Shaping an antibody interface against a PadR family regulator

A tyrosine on one of the target's helices offers a binder both an aromatic ring to lean on and a hydroxyl to hydrogen-bond with. The target is a bacterial DNA-binding transcriptional regulator of the PadR family, and the binder is an antibody Fv. All structures and binding effects here come from computation, not experiment.

Target sequence: MREFLRGAVRLHILHHAAEQEIHGAWMTEELARHGYAISPGTLYPTLHRLEAEGLLTSEQRTVDGRVRRVYRATEAGRAALAEDRRALAELARELLPDLD

Starting antibody: VH: QVQLVQSGAEVKKPGASVKVSCKASGYTFTDHGINWMRQAPGQGLEWMGWIGTEYGLPKYADKFQGRVTFTLDTSISTAYMELSRLRSDDTAVYYCARFEFKSRSLDYWGQGTLVTVSS VL: DVVMTQSPLSLPVTLGQPASISCRSSQSLQDDDGINYLHWYLQKPGQSPQLLIYKASNRASGVPDRFSGSGSGTDFTLKISRVEAEDVGVYYCMQSFHDELTFGQGTKLEIK

Folding the sequences together gives this model.
Amino acid sequence: MREFLRGAVRLHILHHAAEQEIHGAWMTEELARHGYAISPGTLYPTLHRLEAEGLLTSEQRTVDGRVRRVYRATEAGRAALAEDRRALAELARELLPDLD
Amino acid sequence: QVQLVQSGAEVKKPGASVKVSCKASGYTFTDHGINWMRQAPGQGLEWMGWIGTEYGLPKYADKFQGRVTFTLDTSISTAYMELSRLRSDDTAVYYCARFEFKSRSLDYWGQGTLVTVSS
Amino acid sequence: DVVMTQSPLSLPVTLGQPASISCRSSQSLQDDDGINYLHWYLQKPGQSPQLLIYKASNRASGVPDRFSGSGSGTDFTLKISRVEAEDVGVYYCMQSFHDELTFGQGTKLEIK
């Protein structure tokens, strides 16, 4: 369960960062809404690691009068997301055949 | 008006288990997590863990790992905390509180449930 | 393990006078964007705790403006500009920046 949820957190980050620019506070709220036990003290290092791996890029922006670090998926991040989605679909077909 | 109503006081013997309920009203139950705290007589507040209400995913404080279980019944907007292998130093008032995701604060608290563990 | 240390632990105050409570964290509670996940609660005698201040400086709904919070990183302060009889109780700081939530020891405010 816990290892699967870590993979789900990675997928959520890449998914949202591929659709829009995200910031850490927003992502913390989003993950908590889904019941993931990820604190800000854990999320920010995860974002930094994904950036160091080349899957995310970041810059500082003024958002609503505040300077915030925003993240978005790189080309490598989008490719990683696509690969992960395909692997998930294959696993679902094998483990959950009742879904068609 | 958000309200958390807990089950009544309990008296238990060492080695037993206790299950405390926390019924929520006045908001969409699955939009907020539930945290559990306790307070021994004359002592401060101690966090026991929390449970996400959308998927029922718990996080337990290390001190309570292996002795506490959090569960939900979303059909009646109720969270449960079960503490096993009770000891006399588990005597405390147990609180549930709503976790507000944006602030990460505990914005509404139940009235508390006294659990007394004695021979 | 994040340790939250409050001072003083006991705070006798004359009605109408100011009060100040310190909370120190063993680790930073501030995120990359400057948000501090430090909250203040009041437990009045015989009652459940109630939220006073969230994210260091924001008053919860219905909390009088004589309560204010300040600080960042590891050092935080709750101030009451003019203490009233209804302010009696135990004040707790709590952090939610790290994986386990932790409370300070509490500060008992009394009218002398």
């Amino acid at each position: 369960m816990r290892e699967f949820l870590r993979g789900a957190v990675r997928l959520h980050i890449l998914h949202h960062a591929a659709e829009q620019e995200i910031h850490g506070a927003w992502m913390t709220e989003e993950l908590a809404r889904h019941g993931y036990a990820i604190s800000p003290g854990t999320l920010y290092p995860t974002l930094h690691r994904l950036e160091a791996e080349g899957l995310l890029t970041s810059e500082q922006r003024t958002v609503d009068g505040r300077v915030r670090r925003v993240y978005r998926a790189t080309e490598a991040g989008r490719a990683a997301l696509a690969e992960d989605r395909r692997a998930l679909a294959e696993l679902a077909r094998e483990l959950l055949p009742d879904l068609d | 008006q958000v309200q958390l109503v807990q089950s009544g006081a309990e008296v238990k013997k060492p080695g037993a288990s206790v299950k405390v309920s926390c019924k929520a009203s006045g908001y969409t139950f699955t939009d907020h997590g539930i945290n559990w705290m306790r307070q021994a007589p004359g002592q401060g507040l101690e966090w026991m863990g929390w449970i996400g209400t959308e998927y029922g995913l718990p996080k337990y404080a290390d001190k309570f790992q292996g002795r506490v279980t959090f569960t939900l019944d979303t059909s009646i907007s109720t969270a449960y905390m079960e503490l096993s292998r009770l000891r006399s130093d588990d005597t405390a008032v147990y609180y549930c509180a709503r976790f507000e995701f944006k602030s990460r604060s505990l914005d509404y608290w139940g009235q508390g449930t006294l659990v007394t563990v004695s021979s | 393990d994040v340790v939250m240390t409050q001072s003083p632990l006991s705070l006798p105050v004359t009605l109408g006078q100011p009060a100040s409570i310190s909370c120190r964290s063993s680790q930073s509670l501030q995120d990359d964007d400057g948000i501090n996940y430090l909250h203040w609660y009041l437990q009045k005698p015989g009652q459940s705790p109630q939220l006073l201040i969230y994210k260091a400086s924001n008053r919860a709904s219905g909390v009088p403006d004589r309560f204010s919070g300040s600080g960042s990183g590891t050092d935080f302060t709750l101030k009451i500009s003019r203490v009233e009889a209804e302010d009696v109780g135990v004040y707790y700081c709590m952090q939610s920046f790290h994986d386990e939530l932790t409370f300070g020891q509490g500060t008992k405010l009394e009218i002398k």

Antibody residues are marked HC (heavy chain) or LC (light chain), and numbering runs sequentially along each chain. Each design mutates the template, meaning the best design so far.

1. HC Y55 rests against target H34. If HC Y55F is made, would you expect a stronger or weaker binder? Stronger, by prediction, and this becomes the template. The ring stays on H34, while HC W50 gains contact with target Y36, HC E54 with H34, and LC D33 with the target's A25 backbone. The hydroxyl may have been shedding water without finding a partner in return.

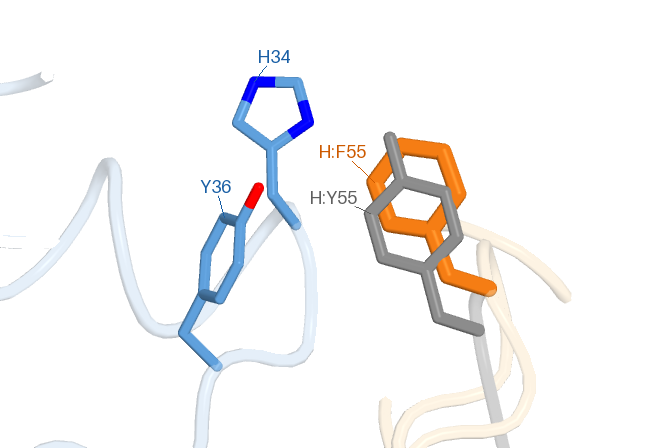
HC Y55F beside target H34 and Y36, with the old side chain gray, the new one orange and target residues blue. Here and below, any dashes link polar atoms that lie close in one sampled model; the discussion ignores those that don't recur across predictions.

2. LC D32 touches target Y44 and hydrogen-bonds to H48; LC D33 bonds to target Y44 and the A25 backbone and forms a salt bridge with R68. How does LC D32L+D33G affect the favourability of binding? It goes down sharply in the model, and the template stays. No reliable pose emerges. Removing both carboxylates probably strips this loop of polar anchors, and glycine may loosen it.

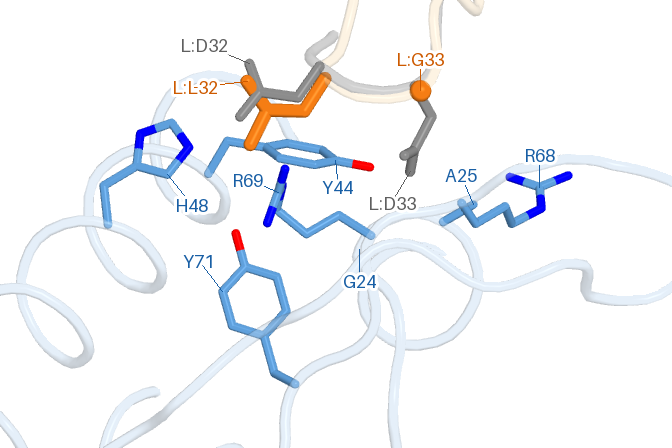
LC D32L+D33G laid onto the template's pose, near target A25, Y44, H48 and R68.

3. HC K102 lies against target E29, and LC D32 meets target Y44 and H48. Does HC K102H + LC D32V improve, impair or maintain predicted binding? It likely impairs it. Histidine hydrogen-bonds to E29, valine keeps Y44 but loses H48, and several HC contacts shift. Losing a positive charge beside E29 could matter, but the two effects cannot be separated.

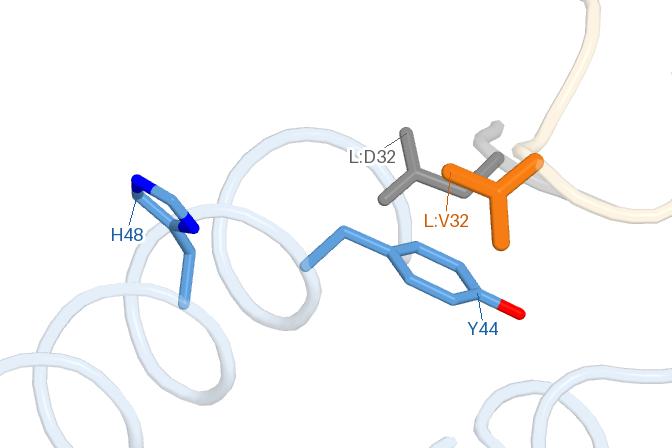
LC D32V with target Y44 and H48.

4. HC E54 hydrogen-bonds to target H34, and HC F101 covers target E29, A32 and R33. Does HC E54K+F101P tend to improve or spoil binding? It seems to do neither in the model, so the template stands. Lysine touches H34 without the bond, and proline reaches the same residues as phenylalanine. Both positions appear tolerant, unless their effects cancel.

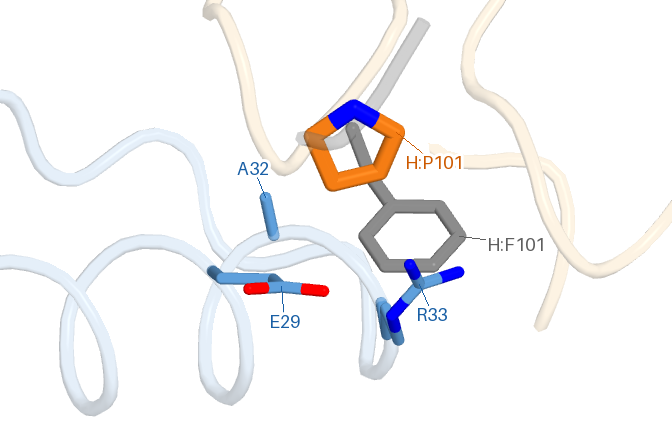
HC F101P with target E29, A32 and R33.

5. HC F99 only grazes target A32. Would HC F99Y give a stronger or weaker binder? Much weaker, by prediction. Tyrosine makes no lasting target contact, HC F101 leaves target E29, and LC D33 changes partners. These shifts hardly explain so large a loss; perhaps the hydroxyl disturbs the antibody's own packing.

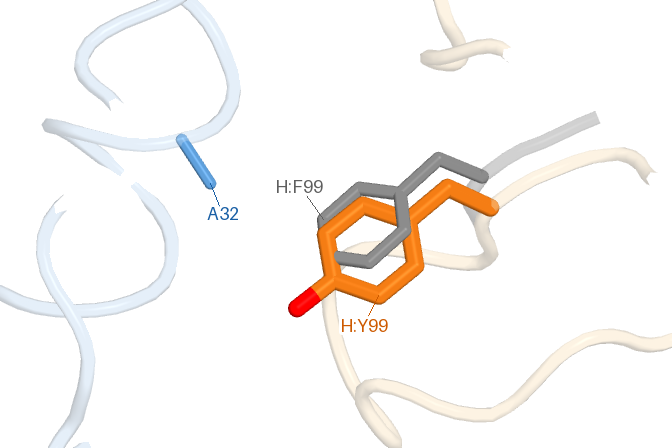
HC F99Y with target A32.

6. HC F101 lies across target E29, A32 and R33. How does HC F101P alone affect the computed favourability of binding? It is essentially unaffected, and the template is retained. Proline again keeps those contacts, suggesting that a compact nonpolar ring is enough for this helix face.

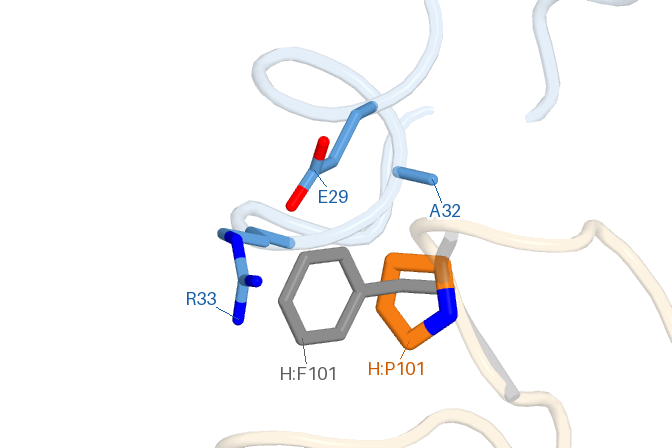
HC F101P beside target E29, A32 and R33.

7. HC E54 bonds to target H34, while LC I35 just brushes target A25. Does HC E54K + LC I35D improve, impair or maintain predicted binding? It likely improves it, and both mutations enter the template. Lysine only skims target R33, but aspartate forms salt bridges with target R66 and R68. Since HC E54K makes little difference between designs 4 and 6, pairing with these strand arginines is the likelier cause.

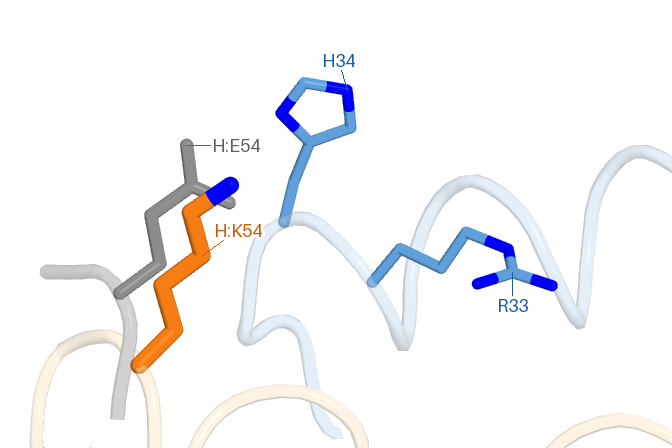
HC E54K with target R33 and H34.

8. HC K54 skims target R33, and HC R104 lies along target T28, S39 and P40. Does HC K54E+R104K tend to improve or spoil binding? It tends to spoil it in the model. Glutamate regains its bond to target H34; lysine keeps T28 and P40 and bonds to the T28 backbone, but loses S39. Arginine's broad, flat tip may fit this surface better, though that mutation is not tested alone.

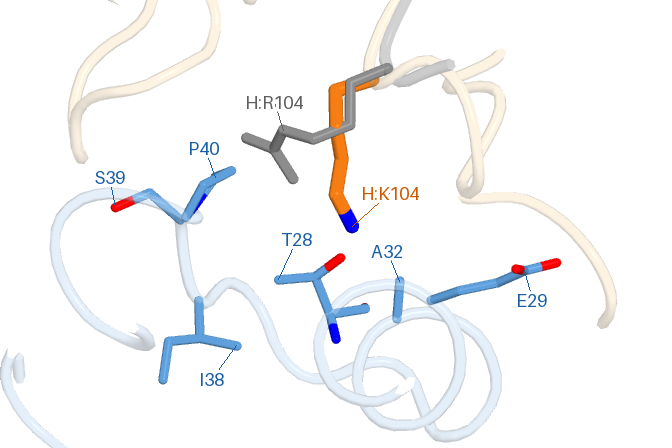
HC R104K with target T28, S39, P40 and their neighbours.

9. HC F55 sits against target H34. With HC F55Y, would you call the result stronger or weaker? Weaker, as computed, so phenylalanine stays. Tyrosine touches H34 without adding a hydrogen bond to the target. This mirrors design 1 and supports the idea that an unpaired hydroxyl is costly here.

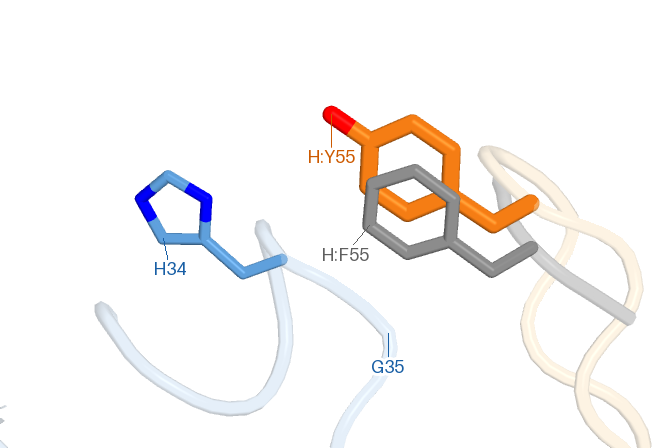
HC F55Y with target H34 and G35.

10. HC K54 scarcely reaches target R33, and LC Y37 rests on target P40. How does HC K54E + LC Y37W affect the predicted favourability of binding? It goes up, giving a new template with HC E54 restored. Glutamate only brushes target R33 and H34, whereas tryptophan spans P40 and A25. LC D33 regains its bond to target Y44, although LC K55 now sits near the like-charged target R66 and R68. The larger ring's coverage probably drives the gain.

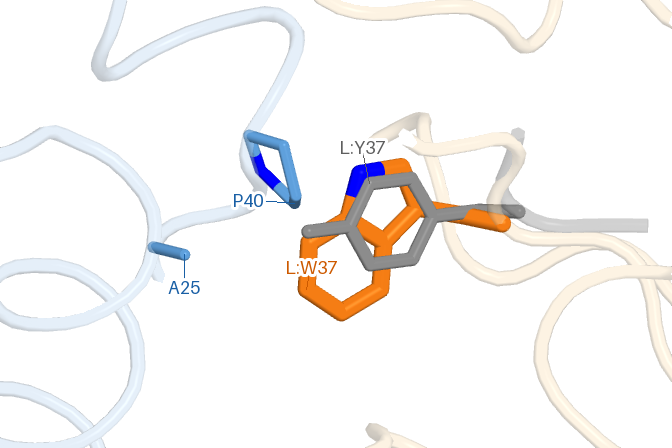
LC Y37W with target A25 and P40.

11. HC L57 touches target G35 and Y36, LC D33 engages target Y44, R66, R68 and R69, and LC D99 hydrogen-bonds to target S39 and T42. Does HC L57F + LC D33P+D99F improve, impair or maintain predicted binding? It likely impairs it severely. The antibody finds no dependable placement. Neither proline nor phenylalanine can replace aspartate's side-chain bonds, a plausible cause, though no single mutation can be blamed.

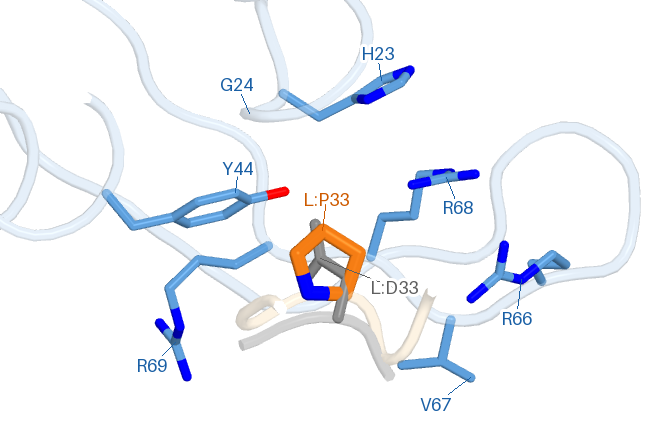
LC D33P laid onto the template's pose, near target Y44, R66, R68 and R69.

12. HC F101 contacts target A32 and R33, while LC S96 lightly touches target P40. Does HC F101W + LC S96W tend to improve or spoil binding? It is predicted to spoil it badly. HC W101 trades A32 for target E29, and LC W96 still only grazes P40. HC W50 also loses A32, and HC K102 loses E29. The added bulk may push neighbouring side chains out of place.

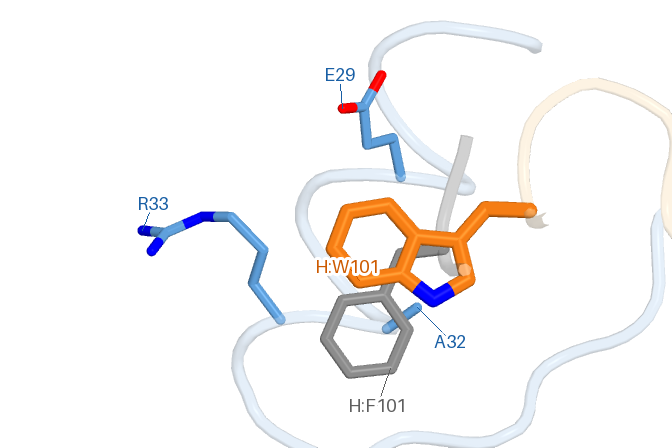
HC F101W with target E29, A32 and R33.

13. HC W50 covers target A32, G35, Y36 and A37. LC F97 rests on target P40 and bonds through its backbone to S39 and G41, while LC D99 bonds to target S39 and T42. Would HC W50R + LC F97D+D99R bind more strongly or more weakly? Far more weakly, by prediction, with no trustworthy pose. Replacing two aromatics with charges and reversing a third residue's charge probably disrupts the centre of the interface.

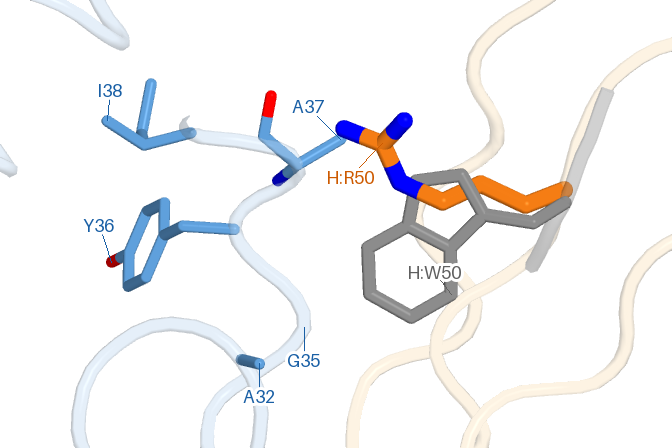
HC W50R laid onto the template's pose, near target A32, G35, Y36 and A37.

14. HC H32 and LC L29 have no steady hold on the target, while LC D32 meets target Y44 and H48. How does HC H32Y + LC L29V+D32P affect the computed favourability of binding? It goes up, and all three join the template. Proline keeps Y44 without the H48 bond, and the other two still make no lasting contact. LC K55 no longer crowds target R66 and R68. Less repulsion or a stiffer loop may help, but the credit cannot be divided.

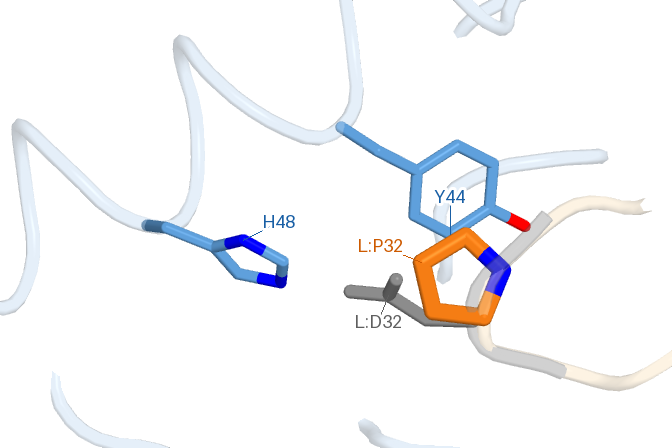
LC D32P with target Y44 and H48.

15. HC L57 now just brushes target L5 and G35, and LC D35 pairs with target R66 and R68. Does HC L57I + LC D35T improve, impair or maintain predicted binding? It likely impairs it. Isoleucine settles against target G35, but threonine only grazes R66. The lost salt bridges probably outweigh the added packing.

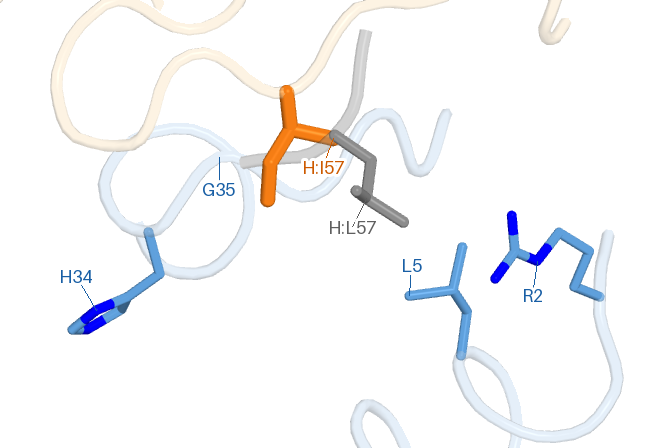
HC L57I with target R2, L5, H34 and G35.

16. HC K59 touches target A37, and LC D35 holds target R66 and R68. Does HC K59W + LC D35Y tend to improve or spoil binding? It tends to spoil it in the model. Tryptophan adds contact with target R2, while tyrosine lies against target A25, R66 and R68 and hydrogen-bonds to R68. Extra contact apparently cannot replace charge pairing, although tryptophan may carry its own cost.

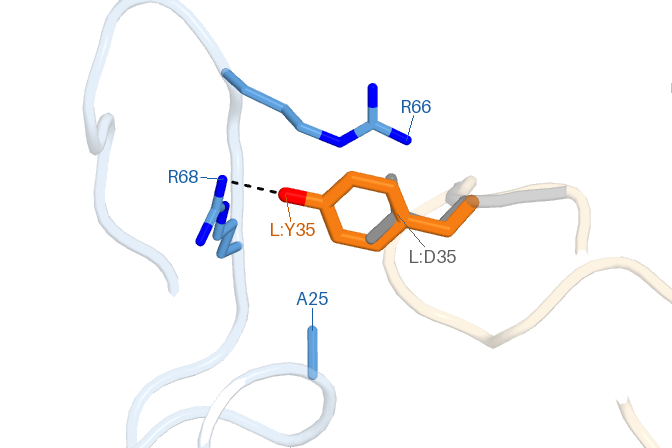
LC D35Y with target A25, R66 and R68.

17. LC P32 rests on target Y44, and LC D35 bridges target R66 and R68. Would LC P32V+D35E give a stronger or weaker binder? Weaker, by prediction, so the template stays. Valine keeps Y44 and glutamate keeps the salt bridges, but HC W50 loses target G35 and LC D99 loses its backbone bond to target S39. A longer acid or a looser loop may shift the fit.

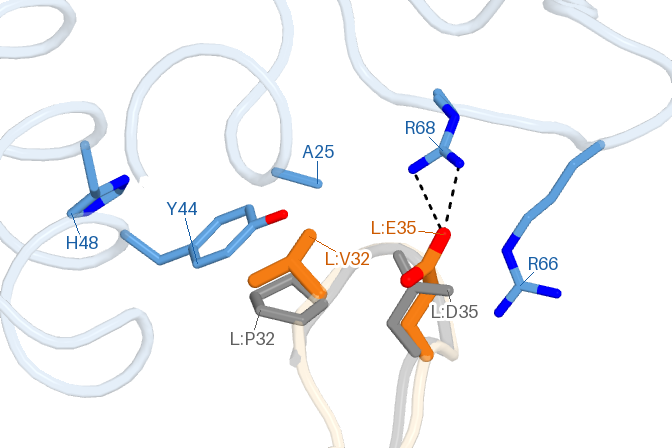
LC P32V+D35E with target Y44, R66, R68 and their neighbours.

The best overall is design 14, predicted to bind far better than the start. It carries HC H32Y+Y55F and LC L29V+D32P+I35D+Y37W.

Final antibody: VH: QVQLVQSGAEVKKPGASVKVSCKASGYTFTDYGINWMRQAPGQGLEWMGWIGTEFGLPKYADKFQGRVTFTLDTSISTAYMELSRLRSDDTAVYYCARFEFKSRSLDYWGQGTLVTVSS VL: DVVMTQSPLSLPVTLGQPASISCRSSQSVQDPDGDNWLHWYLQKPGQSPQLLIYKASNRASGVPDRFSGSGSGTDFTLKISRVEAEDVGVYYCMQSFHDELTFGQGTKLEIK

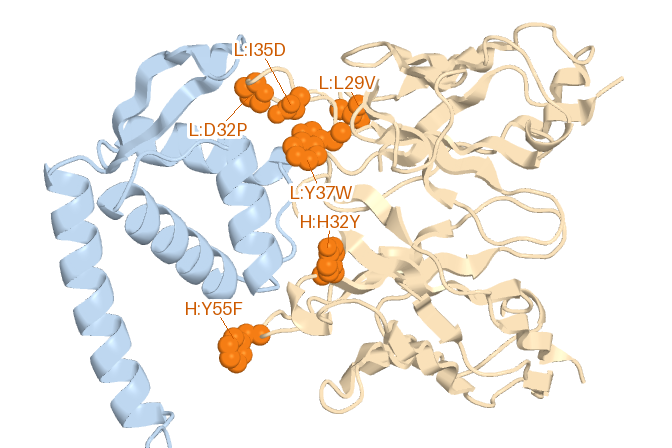
The whole final complex, with the target pale blue, the antibody pale orange and side chains that differ from the start as orange spheres.

The predictions favour an acidic LC loop facing target Y44, R66 and R68: LC D31 and D33 bond to the tyrosine, and LC D35 pairs with the arginines. Proline suits LC 32, where the bond to target H48 appears dispensable. Around target S39 to T42, they favour LC W37 and F97 for packing, LC D99 for hydrogen bonds, and arginine at HC 104. HC W50 covers target A32 and G35 to A37, while HC 101 accepts phenylalanine or proline against the adjoining helix.

The predictions argue against adding hydroxyls at HC 55 or HC 99. With less certainty, because these mutations come in combinations, they also disfavour tryptophan at HC 101 and LC 96, charges at HC 50 and LC 97, and replacing the aspartates at LC 33, 35 or 99.